# Mutating a nanobody against a Bacillaceae PD(D/E)XK endonuclease domain

The nanobody covers a surface of helices, strands and loops on a PD(D/E)XK endonuclease domain-containing protein from Bacillaceae. Its three binding loops, CDR1 to CDR3, meet a mixture of nonpolar, polar and acidic side chains there. All structures and binding changes here are computational predictions, not observations.

Target sequence: MNRYNQFDAVKKVCEILKDCGFEVARVSNPNAESDITITFNDKKANVLVRHLEKDHAYKNSPRTYKIYKVEAFDTYEERNNGLKSIDFVIGYNFNDDCFACIPINEYKDKRSTVIHEKEDTRHEYYNSFIALEEFI

Starting nanobody: QVKLEESGGGLVQAGRSLRLSCAASEHTFKIEKMGWFRQAPGKERESVAVIYSATNNTSYADSVKGRFTISRDNAKKTLYLQMNSLKPEDTAVYYCAARVLLMKGELSWGQGTQVTVSS

In silico complex, binder last:
Amino acid sequence: MNRYNQFDAVKKVCEILKDCGFEVARVSNPNAESDITITFNDKKANVLVRHLEKDHAYKNSPRTYKIYKVEAFDTYEERNNGLKSIDFVIGYNFNDDCFACIPINEYKDKRSTVIHEKEDTRHEYYNSFIALEEFI
Amino acid sequence: QVKLEESGGGLVQAGRSLRLSCAASEHTFKIEKMGWFRQAPGKERESVAVIYSATNNTSYADSVKGRFTISRDNAKKTLYLQMNSLKPEDTAVYYCAARVLLMKGELSWGQGTQVTVSS
């Protein structure tokens, strides 16, 4: 049984963004590729909301830190369209209560991105809006 | 910039506990995250524990997991580090740090407080 669905993830991400002081609106147009827009100082960012999935790929090599994956697009054609219309992908994990805010350019040659809890080169977007702040 | 002031450091025997505190000043933008870092003599400053404001999520260095607990009292604008089962290798200057939203990634730092763990 799923603990949450896409609607619940979008709602939670909106709550987080509003608590941080961003203006946010759900996209109601069913033909739009984005799930929400973020507005600050007359700049707008188009955002996809996805699950921040815990990665269990290392069954025989246990890790002491959490690794996550955000699969943003089902196909490379969807990725190519998203590269034109999306600014960020935000993934949220209800079990761990954490998120990642990932600039769309991380998807230019892939459909998913790996995020680390550990402070290494894959940590930058973990629980941080640093990429969004640089955009706006 | 938020101003940060640490307290609670000192000399303690191995196996004992200390609690560090960090008071944060008033600031215009919300704090995105706060954390404790430490620097032992001749070593680089390292992250010890971080707490994220939006999600209350926490993260710990491997060397302190299960022994240290970070917490925050939002009403008092105070960050805490409960350090249990202290070891001599925990000896360091401990720094409070905070990242305020819309400050382009810049961390604000306290002055540091010395923790010394004797065997």

Numbering runs sequentially along each chain, without an antibody scheme. Each variant is made from, and compared with, the working design, the best one so far.

## L101P

What does proline do in place of Leu101 in CDR3? Predicted affinity decreases. Leucine lies against the target's helical Cys20 and Phe129, whereas the proline variant cannot be placed reliably. Proline's short reach and constrained backbone may suit this loop poorly.

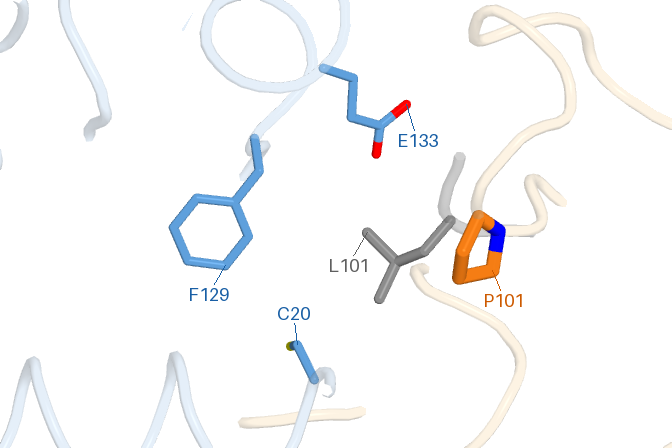
L101P, laid onto the earlier design's pose near target Cys20, Phe129 and Glu133, with the old side chain gray, the new one orange and target residues blue. These views use one predicted model apiece and draw its polar contacts as dashes; a bond that most other predictions lack is treated as absent in the text.

## T55V

How does valine compare with threonine at CDR2 position 55? It comes out far ahead in the prediction and enters the working design. Threonine hydrogen-bonds to the target's Asp97 backbone and touches Asp97 and Phe99. Valine gives up the bond but adds Cys98 on the same strand, while the binder gains hydrogen bonds from its Asn56 backbone to Asp97 and from Ser59 to target Glu117. The two side chains are similar in size, so this spot probably prefers a methyl to a hydroxyl.

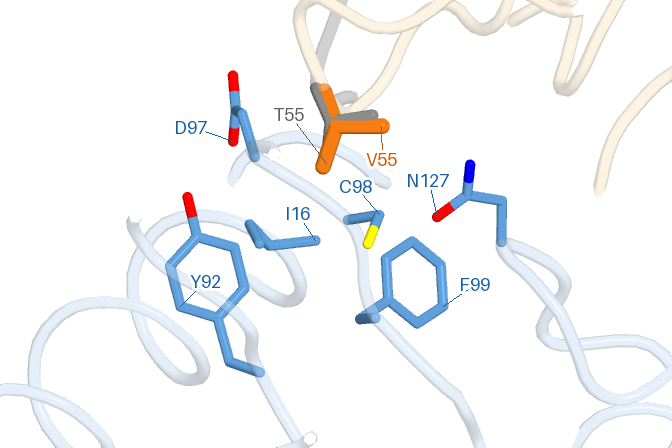
T55V beside target Asp97, Cys98 and Phe99.

## K30F/L101F

What happens with phenylalanine in both CDR1 and CDR3? The pair is expected to help, and both are carried forward. Binder residue 30 trades a salt bridge with target Asp19 for contact with Cys20, Phe22 and Phe129. Residue 101 leaves Cys20 and spreads across the target's Phe22, Phe129, Leu132, Glu133 and Ile136. The rings plausibly share one hydrophobic patch, though their contributions cannot be separated here.

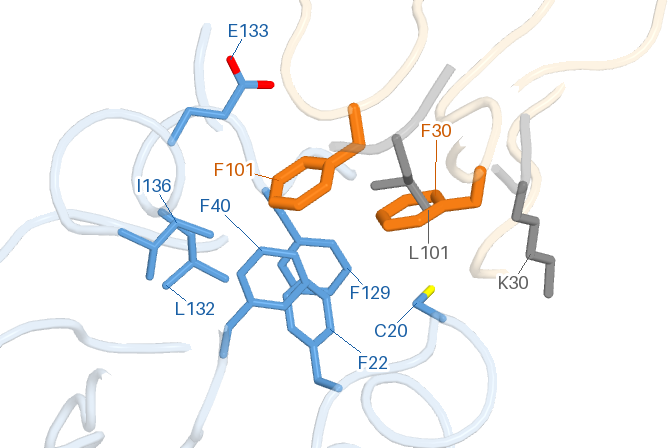
K30F/L101F among target Cys20, Phe22, Phe129, Leu132 and Ile136.

## V55F

What about phenylalanine at position 55 in CDR2? Predicted affinity decreases sharply. Valine sits against the target's Asp97 to Phe99 strand, but the ring leaves the model without a dependable binding arrangement. The space is probably too small for it.

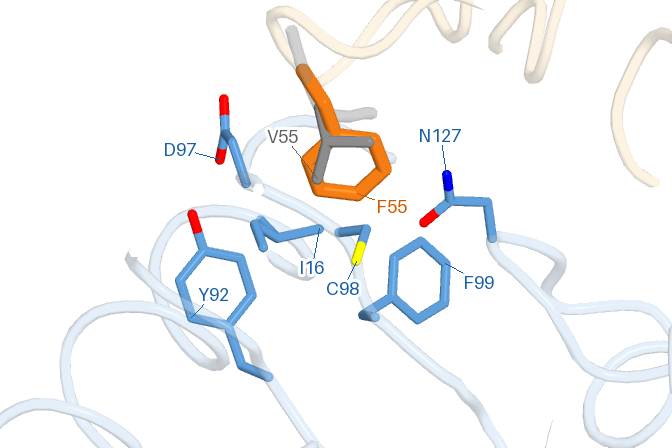
V55F near target Asp97, Cys98 and Phe99.

## F30L/L102I

How do leucine in CDR1 and isoleucine in CDR3 fare? They come out far behind in the prediction. Binder Leu30 still reaches target Cys20 and Phe129 but misses Phe22. Ile102 keeps the backbone hydrogen bond to target Glu133 yet loses leucine's packing against Phe40, Glu133 and Ile136. Both replacements are hydrophobic, suggesting that shape matters too.

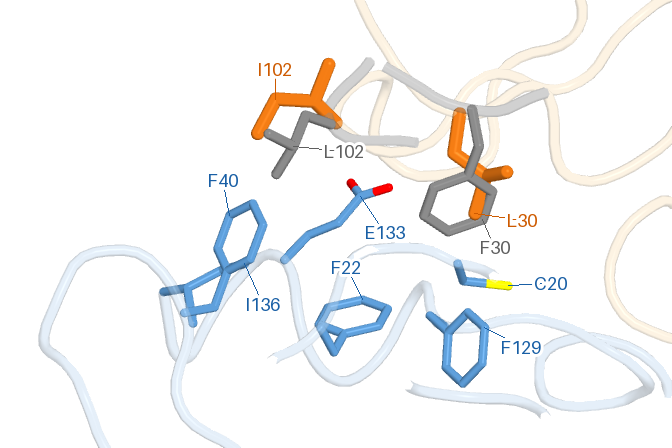
F30L/L102I with target Phe22, Phe40, Glu133 and Ile136.

## F101S

What follows from serine at CDR3 position 101? It is expected to hurt badly. The ring's broad contact shrinks to a graze of target Glu133, the nanobody shifts, and binder Phe30 loses target Phe22. A small polar side chain apparently leaves the hydrophobic patch uncovered.

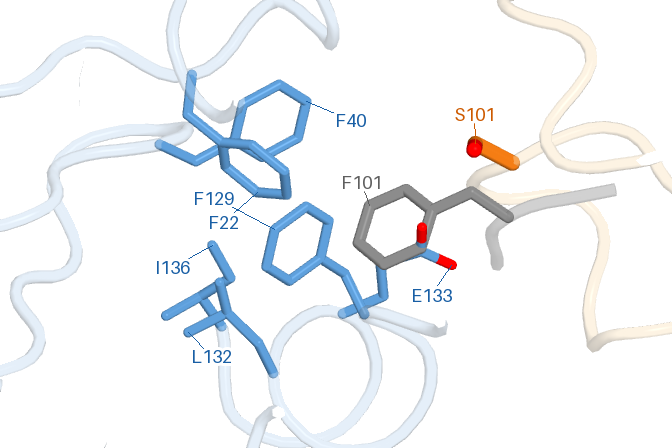
F101S facing target Phe22, Phe129, Leu132 and Glu133.

## F30L/M103N

What if leucine in CDR1 is paired with asparagine in CDR3? Predicted affinity decreases steeply. Binder Leu30 retains only target Cys20, and binder Glu32 loses its hydrogen bond to target Ser128. Position 103 just brushes target Glu133 either way, so the lost ring is the likelier cause, although it is not isolated.

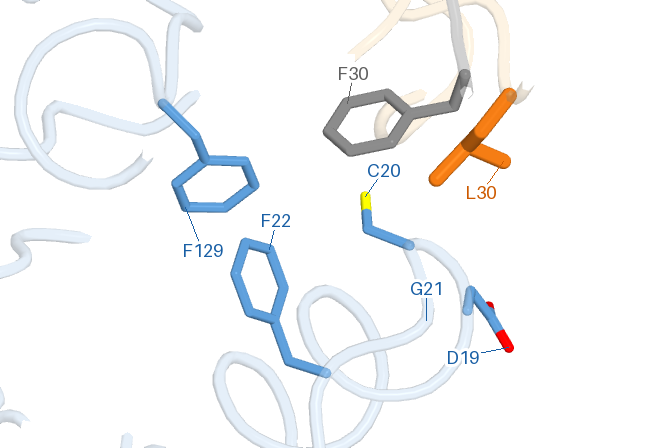
F30L near target Cys20, Phe22 and Phe129.

## N56R/N57L

What comes of replacing two adjacent CDR2 asparagines? The variant falls far behind in the prediction. In the working design, the Asn56 backbone hydrogen-bonds to target Asp97, and Asn57 to the target's Asp96 backbone, Tyr126 and Asn127. The variant has no trustworthy modelled placement. Leucine cannot make side-chain hydrogen bonds, which may explain this, but the bulky arginine could also contribute.

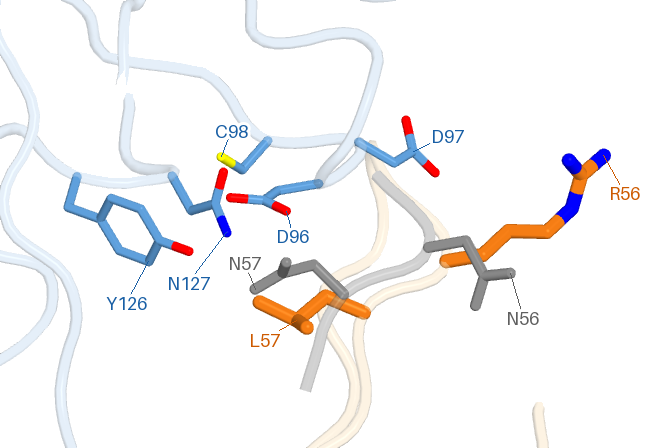
N56R/N57L near target Asp96, Asp97, Tyr126 and Asn127.

## F29Q/S59H

How do glutamine in CDR1 and histidine in CDR2 affect binding? They are expected to hurt considerably. Binder His59 preserves serine's hydrogen bond to target Glu117, and residue 29 has no lasting target contact in either form. Yet binder Phe30 loses target Phe22, and both Phe30 and Phe101 lose Phe129. Phe29 may support CDR1 from within the nanobody.

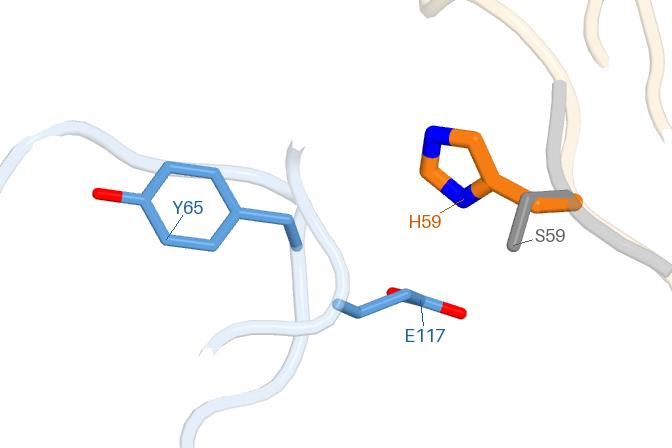
S59H beside target Tyr65 and Glu117.

## F29L/V50I

What do two nonpolar swaps in CDR1 and CDR2 do? Predicted affinity decreases. Binder residue 29 still makes no steady contact, and residue 50 only skims target Glu119 before and after. These contacts do not explain the result, though binder Phe30 again loses target Phe22, hinting at an indirect effect.

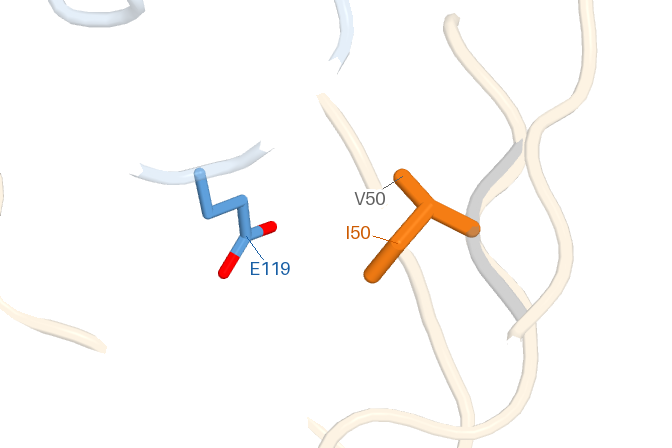
V50I near target Glu119.

## F29L/L102Q

And if that CDR1 leucine accompanies glutamine in CDR3? This pair comes out far behind in the prediction. Binder Gln102 keeps the backbone bond to target Glu133 but loses the packing against it, Phe40 and Ile136, perhaps because an amide suits nonpolar neighbors poorly. Leu29 stays off the target, while binder Phe30 and Phe101 lose target Phe22 and Leu132, respectively. Either mutation could be responsible.

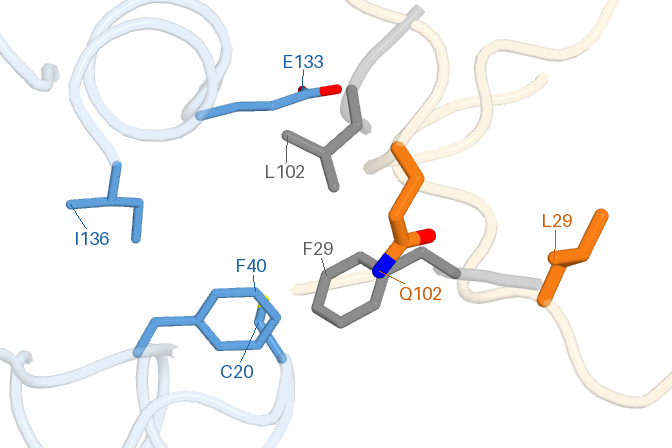
F29L/L102Q with target Cys20, Phe40, Glu133 and Ile136.

## S53F/R99Q

What is the effect of phenylalanine in CDR2 with glutamine in CDR3? Predicted affinity increases, and both join the working design. Binder residue 53 has no steady target contact before or after, and Gln99 exchanges arginine's hydrogen bond to target Ser128 for a glancing touch. Binder Val55 gains target Asn127, so the loops may settle differently, but the contacts offer no clear explanation.

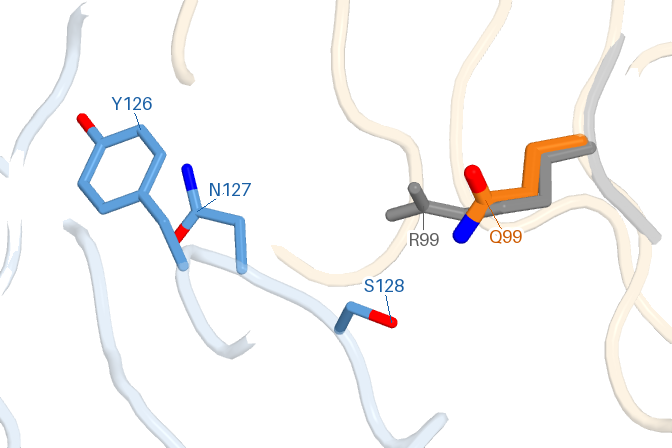
R99Q near target Tyr126, Asn127 and Ser128.

## V55T/F101L

What happens when positions 55 and 101 return to their starting residues? The reversal is expected to hurt greatly. Binder Thr55 regains its hydrogen bond to the target's Asp97 backbone but loses Ile16, Cys98 and Asn127. Binder Leu101 keeps only target Phe22 and Glu133. Nonpolar contact thins at both sites, which probably outweighs the restored bond.

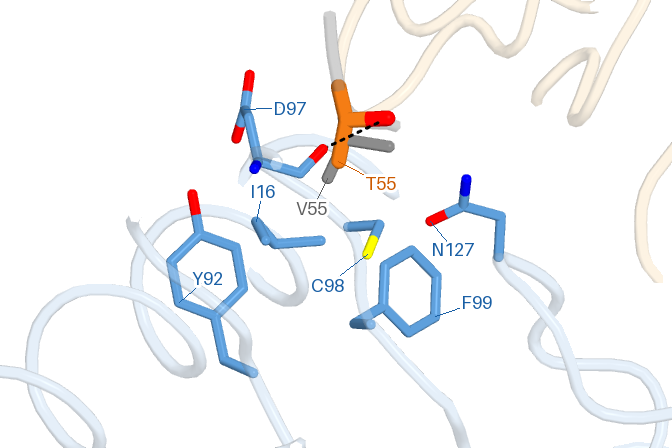
V55T among target Ile16, Asp97, Cys98, Phe99 and Asn127.

## F30R/V55T

How does arginine in CDR1 combine with threonine in CDR2? Predicted affinity decreases markedly, and the model finds no reliable way to seat the nanobody. A charge replaces the ring that covers target Cys20, Phe22 and Phe129, while position 55 takes back a residue already disfavored alone. Arginine's own share is uncertain.

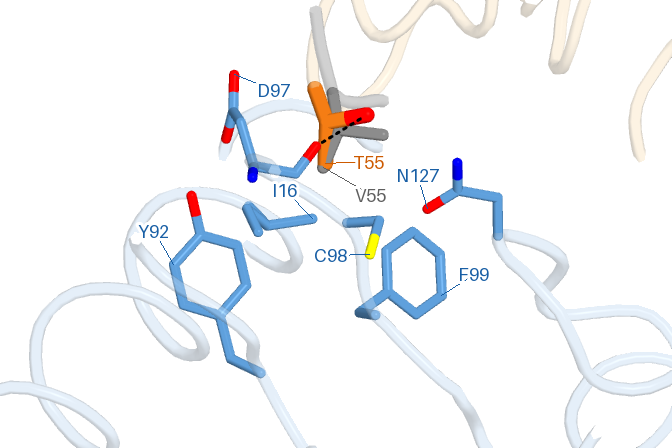
V55T near target Ile16, Cys98 and Phe99.

## V55T/N56G

What about threonine followed by glycine in CDR2? The variant ends up far behind in the prediction. Binder Thr55 touches only target Asp97 and Phe99, and Gly56 loses the backbone bond to Asp97. Binder Asn57 and Ser59 lose their bonds to target Asn127 and Glu117, although Tyr52 gains one to target His123. Glycine's flexibility may compound the cost of threonine.

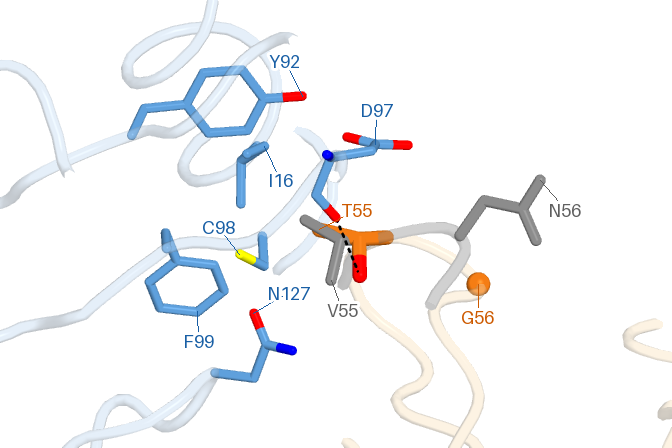
V55T/N56G beside target Asp97, Cys98, Phe99 and Asn127.

## F101W

How does tryptophan fare at CDR3 position 101? It is expected to hurt severely. Of phenylalanine's target partners only Phe129 remains, and binder Phe30 and Glu32 lose target Phe129 and Ser128, respectively. The larger ring probably fits poorly and disturbs CDR1.

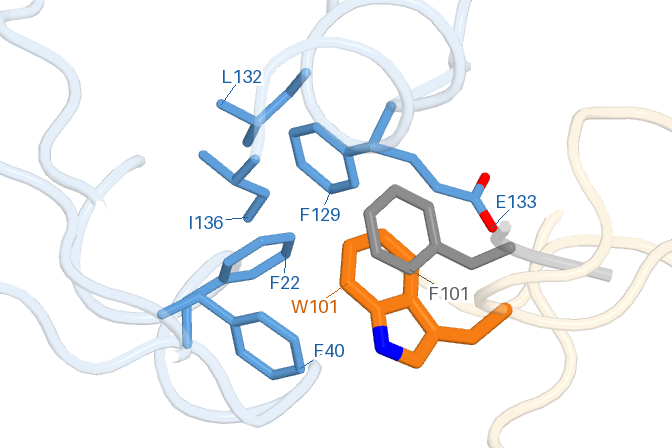
F101W near target Phe22, Phe129, Leu132 and Ile136.

## What the target wants from a binder

The best design carries K30F/S53F/T55V/R99Q/L101F and comes out far ahead of the start in the prediction, with a confidently modelled interface.

Final nanobody: QVKLEESGGGLVQAGRSLRLSCAASEHTFFIEKMGWFRQAPGKERESVAVIYFAVNNTSYADSVKGRFTISRDNAKKTLYLQMNSLKPEDTAVYYCAAQVFLMKGELSWGQGTQVTVSS

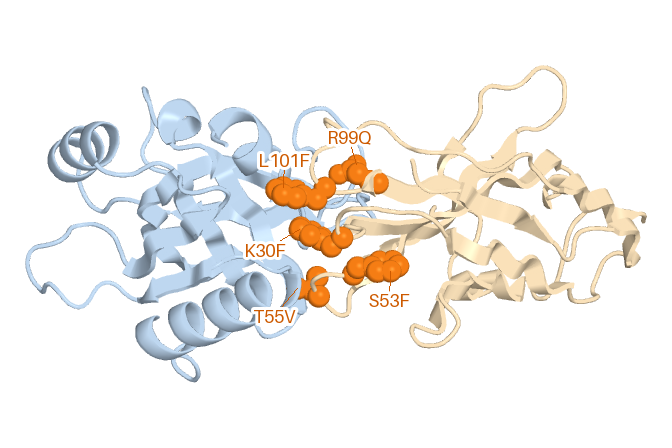
The whole final complex, with the target pale blue, the binder pale orange and side chains that differ from the start as orange spheres.

The predictions favor nonpolar side chains of closely matched size at two sites. One takes binder Phe30 and Phe101 over the target's Phe22 and Phe129, with Leu102 reaching target Phe40. The other takes a small hydrophobic residue, binder Val55, against the target's Ile16 and Asp97 to Phe99 strand. Single mutations give the firmest evidence, at positions 55 and 101.

Around these sites, the predictions favor retaining polar partners: binder Asn56 and Asn57 at target Asp96, Asp97, Tyr126 and Asn127, Glu32 at Ser128, and Ser59 at Glu117. Binder Phe29 also seems worth keeping despite its lack of steady contact, while Phe53 and Gln99 are supported only as a pair.

The computed results argue against threonine or phenylalanine at binder position 55 and against proline, serine or tryptophan at 101. Replacing Phe30 or Leu102 also fares poorly, though always alongside another mutation.